Mutations in a nanobody against KstR2

The target is the HTH-type transcriptional repressor KstR2 from Pelotomaculum.

Target sequence: MPLDTEKNMNQSTLSLNKRDEIIRVAAKLFRSLGYIETSMKDIADRVNILKGSLYYHFSSKEELLNEVVNEGIDRLLVLAQQVYKQYEQSPRERLKHLVEIHILHLTRNNENLVIATNQIDKLSLEHRENYIYKRNLYEKLLRETLEEGIRVDEFSPVDIKLTVFAILGTCNWIIQWYKYDGPYSAEHIADYFSNLICDRMLANKR

Starting nanobody, numbered sequentially rather than by an antibody scheme: DVQLVESGGGLVQPGGSLRLSCAASESIFIFSLMAWYRQGPGEQRELVAVIDVAGGTSYADSVKGRFTISRDNAKNMVYLLMSNLRPEDTAVYYCNRFGRNPWGQGTQVTVSS

Predicted starting complex, target first:
Amino acid sequence: MPLDTEKNMNQSTLSLNKRDEIIRVAAKLFRSLGYIETSMKDIADRVNILKGSLYYHFSSKEELLNEVVNEGIDRLLVLAQQVYKQYEQSPRERLKHLVEIHILHLTRNNENLVIATNQIDKLSLEHRENYIYKRNLYEKLLRETLEEGIRVDEFSPVDIKLTVFAILGTCNWIIQWYKYDGPYSAEHIADYFSNLICDRMLANKR
Amino acid sequence: DVQLVESGGGLVQPGGSLRLSCAASESIFIFSLMAWYRQGPGEQRELVAVIDVAGGTSYADSVKGRFTISRDNAKNMVYLLMSNLRPEDTAVYYCNRFGRNPWGQGTQVTVSS
């Protein structure tokens, strides 16, 4: 059952092939310098290859932006689908774990989400539509979990769409304040937020 | 090294059927959105069908009711069953991770009257 992305994220020898290294470096540079301000030469220099070699892998800066934003959402979708399958029978447990993987993903991969949020309008129309399609799929998993939880009396009745937005807004804000070496571990934040959402905000009182 | 291999194309009469196959490496395939695209002569590559990890599907209007995308996660395979083929379905067909690199070589489908 191991994920393809886990192998790419977690293997220790030459754990990243050159393409994956370029995407990772591009994400860091887009985040730190800005998308418009980062050149293909800047990226090639950072990965220590010729600019022509970079163009062999990616035909444009926009195509590289597309890979950066998709790396983030695709990884999140993979994790979310695993949670969905593992907790198919319990909407409450499923939502807890969806919140947990969302937060853990953000603390480990925040560049991709920040770039997607701020630079979606720089994607070609087709690439933007593809990203939005994936974002809508992720939101649908949350929406369906809430709907099922209400149907089986695990959650109180709520406005589904607004509640999904509240969950995402609450979780995504950690990008603004979370520090790796700060006082809160990613695991503690994930546990706290999942319990807050599932056991306090959504708990079925009746 | 190529990580996506399309096969099953060929020459077929109008109204005929073909099943395309796509072998993907585990590193690309597992838990990914997968899609079939096609590119006719001198045309832009267009999205034909999508299948998500949960088995949800969507199709271009031009192929709805005629094409069926499916996946076999145990084998890392994606399929496109094409029925009632028309000359305008002639194209190179590509299996892909929903618009991401890498792309395979594709498999040619030719529908000739």
């Amino acid at each position: 059952m191991p994920l393809d992305t886990e192998k790419n994220m977690n293997q220790s020898t030459l754990s990243l092939n050159k393409r994956d290294e370029i995407i990772r470096v591009a994400a860091k540079l887009f985040r730190s310098l800005g998308y418009i301000e980062t050149s293909m030469k800047d990226i090639a220099d950072r990965v220590n290859i010729l600019k022509g070699s970079l163009y062999y892998h990616f035909s444009s800066k926009e195509e590289l932006l597309n890979e950066v934003v998709n790396e983030g959402i695709d990884r999140l979708l993979v994790l979310a689908q695993q949670v969905y399958k593992q907790y198919e029978q319990s909407p409450r447990e499923r939502l807890k774990h969806l919140v947990e993987i969302h937060i853990l993903h953000l603390t480990r991969n925040n560049e991709n989400l920040v770039i997607a949020t701020n630079q979606i309008d720089k994607l070609s129309l087709e690439h933007r539509e593809n990203y939005i399609y994936k974002r809508n799929l992720y939101e649908k998993l949350l929406r369906e979990t809430l709907e099922e939880g209400i149907r089986v009396d695990e959650f109180s009745p709520v406005d589904i769409k607004l509640t999904v937005f509240a969950i995402l807004g609450t979780c995504n804000w950690i990008i603004q304040w979370y520090k790796y070496d700060g006082p809160y571990s990613a695991e503690h934040i994930a546990d706290y937020f999942s319990n807050l959402i599932c056991d306090r905000m959504l708990a079925n009182k009746r | 090294d190529v990580q996506l291999v399309e096969s099953g194309g060929g020459l077929v009469q109008p109204g005929g059927s073909l099943r395309l196959s796509c072998a993907a490496s585990e590193s690309i395939f597992i838990f990914s959105l997968m899609a079939w695209y096609r590119q006719g002569p001198g045309e832009q590559r267009e999205l034909v069908a999508v299948i998500d990890v949960a088995g949800g599907t969507s199709y271009a209007d031009s192929v709805k009711g005629r094409f069926t995308i499916s996946r076999d996660n145990a084998k890392n395979m994606v399929y496109l069953l094409m029925s009632n083929l028309r000359p305008e379905d002639t194209a190179v067909y590509y299996c892909n991770r929903f618009g991401r690199n890498p792309w395979g070589q594709g498999t040619q489908v030719t529908v000739s009257s």

Every structure and binding effect described here is a computed prediction, not a measurement.

1. Q: Could you assess whether p.Ser27Lys + p.Arg97Glu makes a better or a worse predicted binder? The nanobody's Ser27 (CDR1) has no steady target contact, and its Arg97 (CDR3) grazes target Asp74. A: A far worse one, so the starting design remains the baseline. No reliable binding arrangement emerges. Glutamate may repel Asp74, but the two mutations' effects cannot be separated.

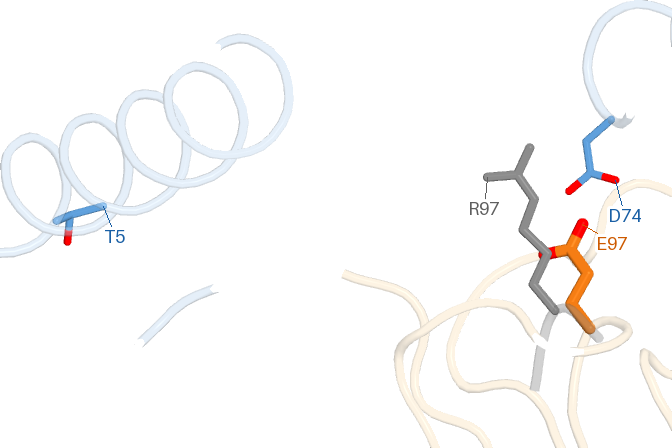
p.Arg97Glu near target Thr5 and Asp74, with the old side chain gray, the new one orange and target residues blue. Throughout, dashed lines are the polar contacts of just the one model drawn; a bond that most other predictions lack is treated as absent in the text.

2. Q: In what direction, if any, would p.Gly99Asn move predicted binding? This CDR3 glycine lightly touches target Asn66 and Asn130. A: Sharply downward, and the baseline stays. The nanobody no longer docks convincingly, perhaps because the loop needs glycine's small size or backbone freedom.

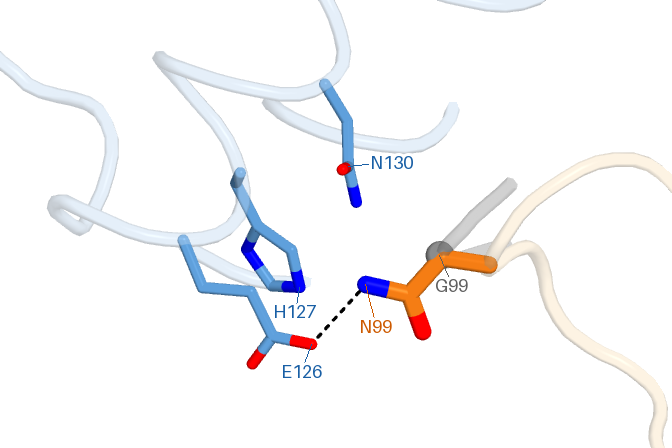
p.Gly99Asn beside target Glu126, His127 and Asn130.

3. Q: Would you rate p.Phe31Asn + p.Gly99Tyr as positive, negative or null for predicted affinity? Phe31 in CDR1 rests against target Leu3 and Val78, while Gly99 grazes target Asn66 and Asn130. A: Strongly negative, most likely, and both are dropped. The complex becomes uncertain. Crowding at position 99 would fit the previous candidate, though losing phenylalanine may contribute.

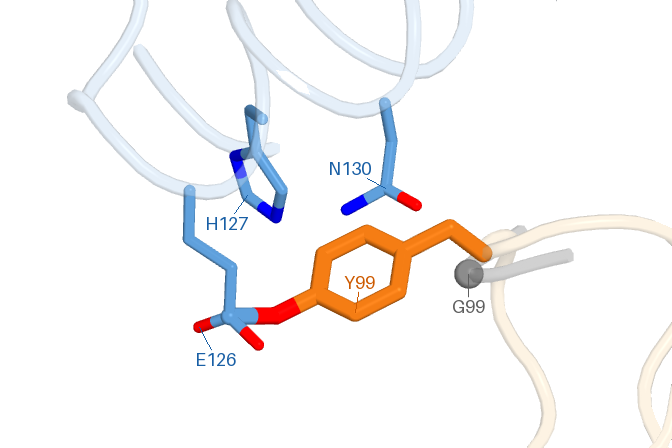
p.Gly99Tyr beside target Glu126, His127 and Asn130.

4. Q: Is the computed effect of p.Ala54Leu on affinity positive, negative or null? Ala54 in CDR2 only just reaches target Gln81. A: Positive, and this candidate becomes the baseline. Leucine lies against target Gln81, Tyr84 and Leu141, probably covering a partly hydrophobic patch that alanine is too short to fill.

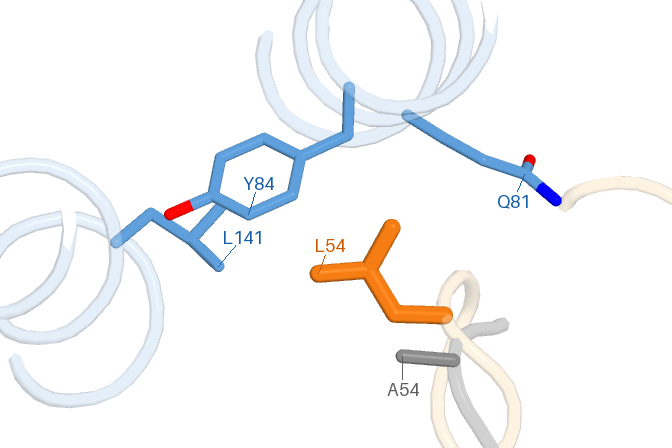
p.Ala54Leu with target Gln81, Tyr84 and Leu141.

5. Q: Does p.Phe31Leu + p.Leu33Tyr make a better or a worse predicted binder? In CDR1, Phe31 now contacts target Val78, and Leu33 sits against target Tyr133, Lys134 and Leu137. A: A worse one, so neither is kept. Leu31 scarcely reaches Val78, while Tyr33 meets target Leu77 and Val78 and hydrogen-bonds to target Gln81 and the Leu77 backbone. The nanobody shifts, gaining contacts with target Asn130 and Glu126 but losing those of its Asp52 and Val53. Tyrosine may be too large for the original site.

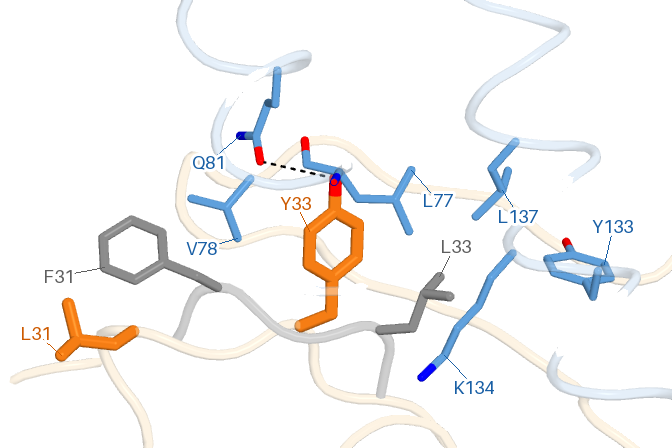
p.Phe31Leu + p.Leu33Tyr with target Leu77, Val78, Gln81, Tyr133, Lys134 and Leu137.

6. Q: Which way, if any, would p.Arg97Asn move predicted binding? In the current baseline, Arg97 forms a salt bridge with target Asp74. A: Neither way; it stays about level, and the baseline is unchanged. Asparagine only brushes Asp74, the nanobody shifts, and its Asp52 leaves target Leu137. This salt bridge appears to add little.

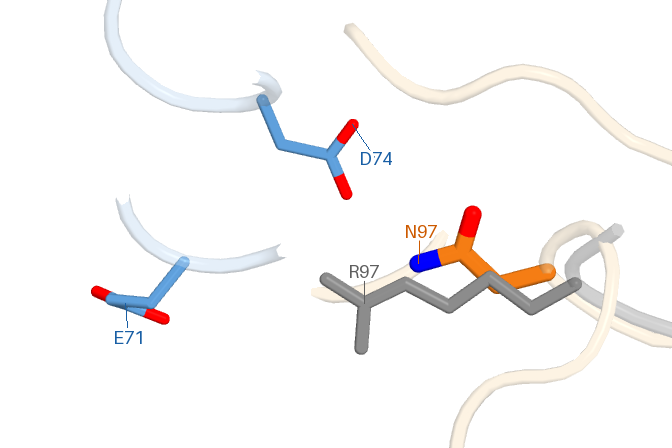
p.Arg97Asn near target Glu71 and Asp74.

7. Q: How would you rate p.Ile30Lys + p.Ser58Lys for predicted affinity: positive, negative or null? Ile30 in CDR1 has no lasting target contact, and Ser58 in CDR2 hydrogen-bonds to target Tyr133. A: Positive, most likely, and both join the baseline. Lys30 also lacks a steady partner, while Lys58 lies against Tyr133. Its long carbon chain may suit the ring, though neither mutation is tested alone.

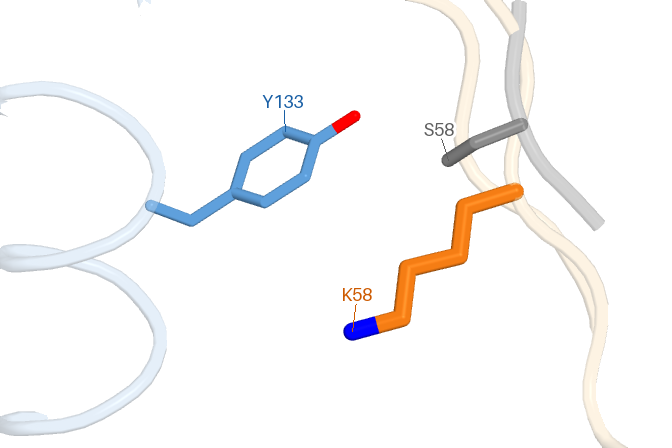
p.Ser58Lys beside target Tyr133.

8. Q: Is the modelled effect of p.Phe98Gly on affinity positive, negative or null? Phe98 in CDR3 nestles against target Asn130, Tyr133 and Lys134, with a backbone hydrogen bond to Asn130. A: Strongly negative, and the baseline holds. No dependable docking remains, probably because glycine removes a central aromatic anchor and loosens the loop.

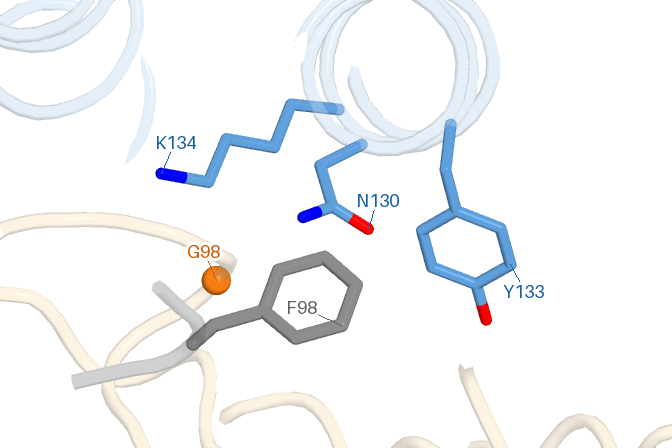
p.Phe98Gly with target Asn130, Tyr133 and Lys134.

9. Q: Could you judge whether p.Asn101Leu gives a better or a worse predicted binder? This CDR3 asparagine makes backbone hydrogen bonds to target Arg19 and Glu67. A: A better one, and it is carried forward. Leucine keeps both bonds and adds contact with target Phe58, while the nanobody's Val50 settles against target Tyr133. The gain plausibly comes from extra hydrophobic packing at no cost to the backbone bonds.

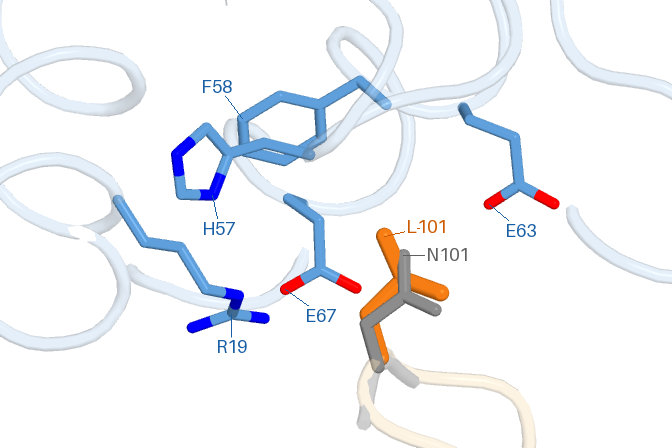
p.Asn101Leu among target Arg19, His57, Phe58, Glu63 and Glu67.

10. Q: In what direction, if any, would p.Asp52Ile + p.Gly99Asn move computed binding? Asp52 in CDR2 rests on target Leu137, and Gly99 now has a backbone hydrogen bond to target Asn66. A: Steeply downward, so both are discarded. Ile52 only skims target Gln81 and Leu137. Asn99 keeps the backbone bond and adds a hydrogen bond to target His127, but the nanobody's Phe98 loses its bond to target Asn130, and its Val50 leaves target Tyr133. Replacing glycine is a likely cause, given candidate 2.

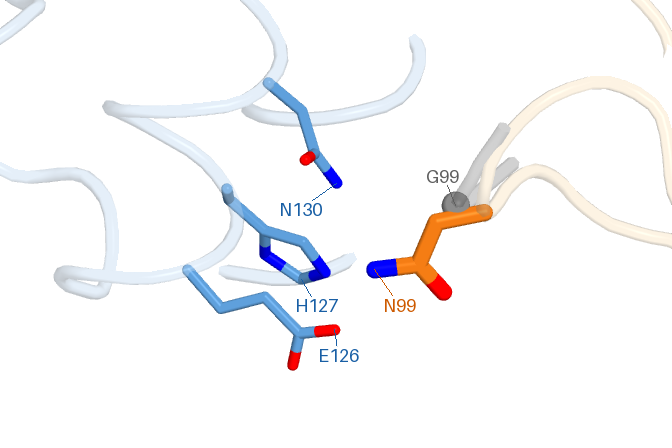
p.Gly99Asn with target Glu126, His127 and Asn130.

11. Q: Would you call p.Arg100Phe positive, negative or null for predicted affinity? Arg100 in CDR3 contacts target Asn70 and forms salt bridges with target Glu67, Glu71 and Asp74, but lies near the target's like-charged Arg19. A: Strongly negative, most likely, and arginine stays. The nanobody's placement becomes uncertain, suggesting that pairing with the acidic cluster far outweighs any repulsion.

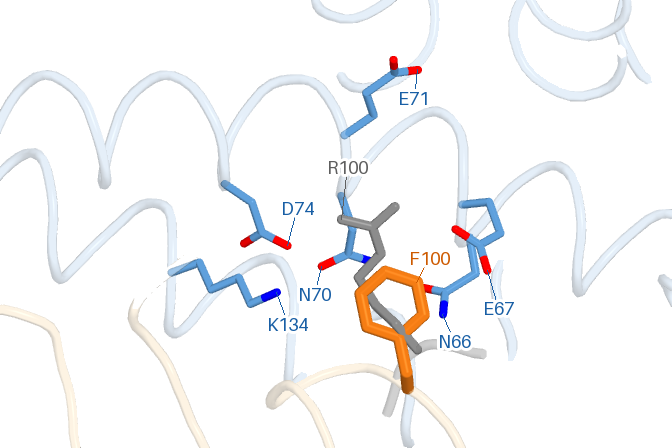
p.Arg100Phe with target Asn66, Glu67, Asn70, Glu71, Asp74 and Lys134.

12. Q: Is the expected effect of p.Leu33Ser + p.Asp52Val on affinity positive, negative or null? Leu33 contacts target Tyr133, Lys134 and Leu137, and Asp52 also touches Leu137. A: Strongly negative, leaving the baseline as it is. No trustworthy complex forms. Serine is probably too small and polar to replace leucine's packing, although valine may share the blame.

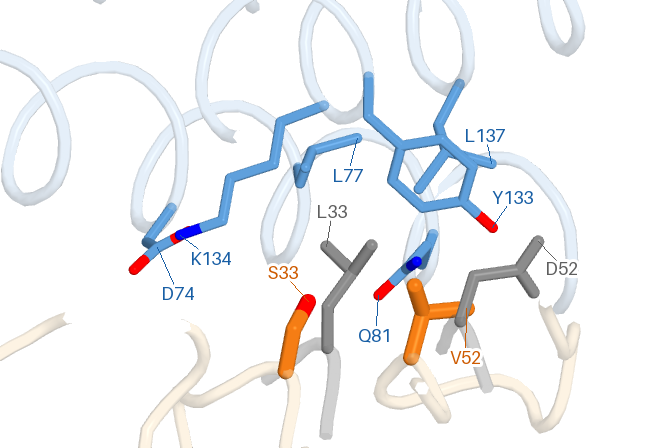
p.Leu33Ser + p.Asp52Val with target Asp74, Leu77, Gln81, Tyr133, Lys134 and Leu137.

13. Q: Does p.Val50Phe + p.Leu101Pro yield a better or a worse predicted binder? Val50 in CDR2 touches target Tyr133, while Leu101 meets target Phe58 and makes backbone hydrogen bonds to target Arg19 and Glu67. A: A far worse one, and neither is retained. The binding arrangement is unresolved. Proline cannot donate a backbone hydrogen bond and phenylalanine may crowd Tyr133, so either could be responsible.

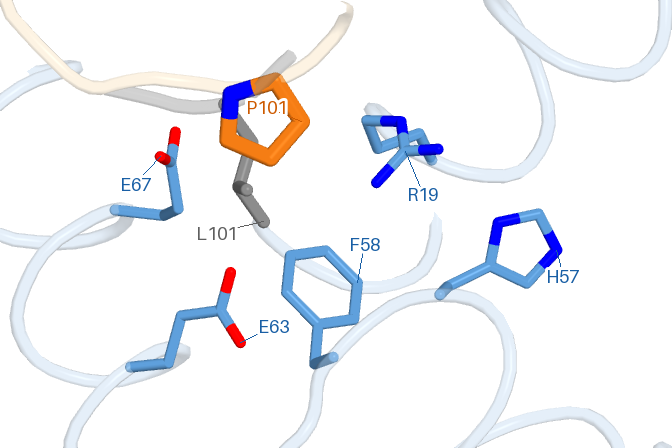
p.Leu101Pro among target Arg19, His57, Phe58, Glu63 and Glu67.

14. Q: Which way, if any, would p.Phe31Lys + p.Val53Leu move predicted binding? Phe31 lies on target Val78, and Val53 in CDR2 on target Gln81. A: Upward, and both enter the baseline. Lys31 still contacts Val78, while Leu53 reaches target Leu77 and Val78 and makes a backbone hydrogen bond to Gln81. The added hydrophobic contact may explain the gain, but the credit belongs to the pair.

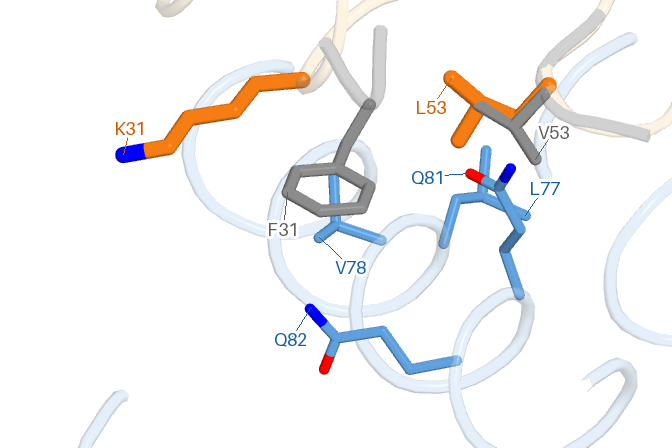
p.Phe31Lys + p.Val53Leu with target Leu77, Val78, Gln81 and Gln82.

15. Q: Would you rate p.Leu53Asn as positive, negative or null for modelled affinity? Leu53 covers target Leu77 and Val78 and has a backbone hydrogen bond to target Gln81. A: Negative, most likely, so leucine stays. Asparagine touches and hydrogen-bonds to Gln81, and the nanobody's Leu54 gains contact with target Lys85. These apparently do not make up for leaving Leu77 and Val78.

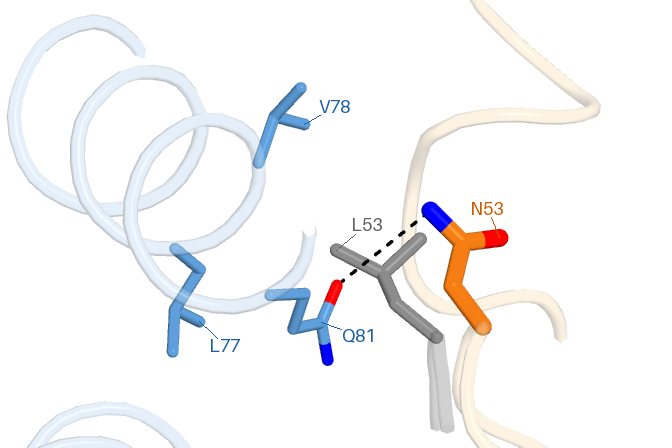
p.Leu53Asn beside target Leu77, Val78 and Gln81.

16. Q: Is the predicted effect of p.Leu54Lys on affinity positive, negative or null? In this baseline, Leu54 leans on target Gln81. A: Strongly negative, and it is not kept. Lysine still meets Gln81 and adds a salt bridge to target Glu144, but the nanobody's Val50 and Asp52 lose contact with target Tyr133 and Leu137. The new charge pair may draw CDR2 out of place.

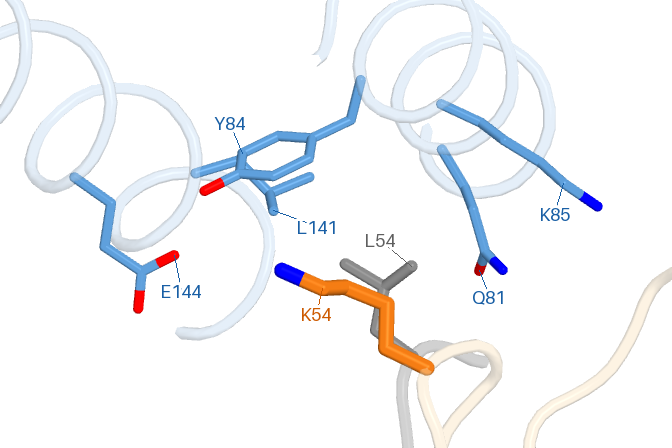
p.Leu54Lys with target Gln81, Tyr84, Lys85, Leu141 and Glu144.

The best design is candidate 14, which carries p.Ile30Lys + p.Phe31Lys + p.Val53Leu + p.Ala54Leu + p.Ser58Lys + p.Asn101Leu. Its interface is modelled with confidence, and it is predicted to bind far better than the starting nanobody.

Final sequence: DVQLVESGGGLVQPGGSLRLSCAASESIFKKSLMAWYRQGPGEQRELVAVIDLLGGTKYADSVKGRFTISRDNAKNMVYLLMSNLRPEDTAVYYCNRFGRLPWGQGTQVTVSS

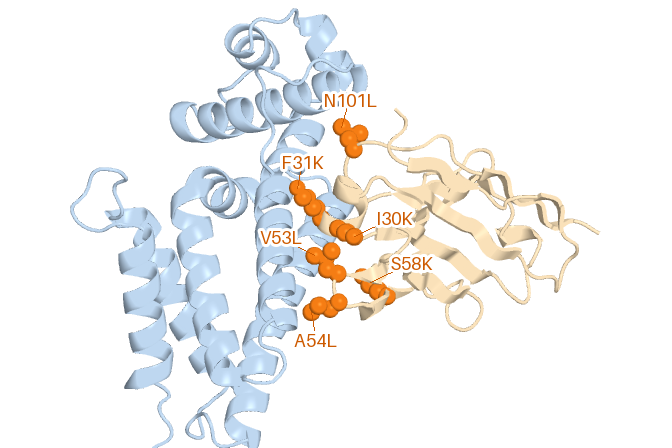
The final complex, with the target pale blue, the nanobody pale orange and side chains that differ from the start as orange spheres.

For this target, the predictions favor a CDR3 with an aromatic Phe98 against target Asn130, Tyr133 and Lys134, a glycine at 99, and a positive Arg100 facing target Glu67, Glu71 and Asp74. Leucine suits binder position 101, where it reaches target Phe58 and keeps a backbone hydrogen bond to Glu67.

They also favor medium-sized hydrophobic side chains in the other loops: Leu33 and Val50 around target Tyr133, Leu53 on target Leu77 and Val78, and Leu54 by target Gln81. Lysines fit at binder positions 30, 31 and 58, though each is tested only in a pair.

The changes to avoid are enlarging the binder's Gly99, removing the ring at 98 or the charge at 100, and placing polar or charged residues at 53 or 54. A new hydrogen bond or salt bridge does not improve predicted binding here when existing packing is lost along with it.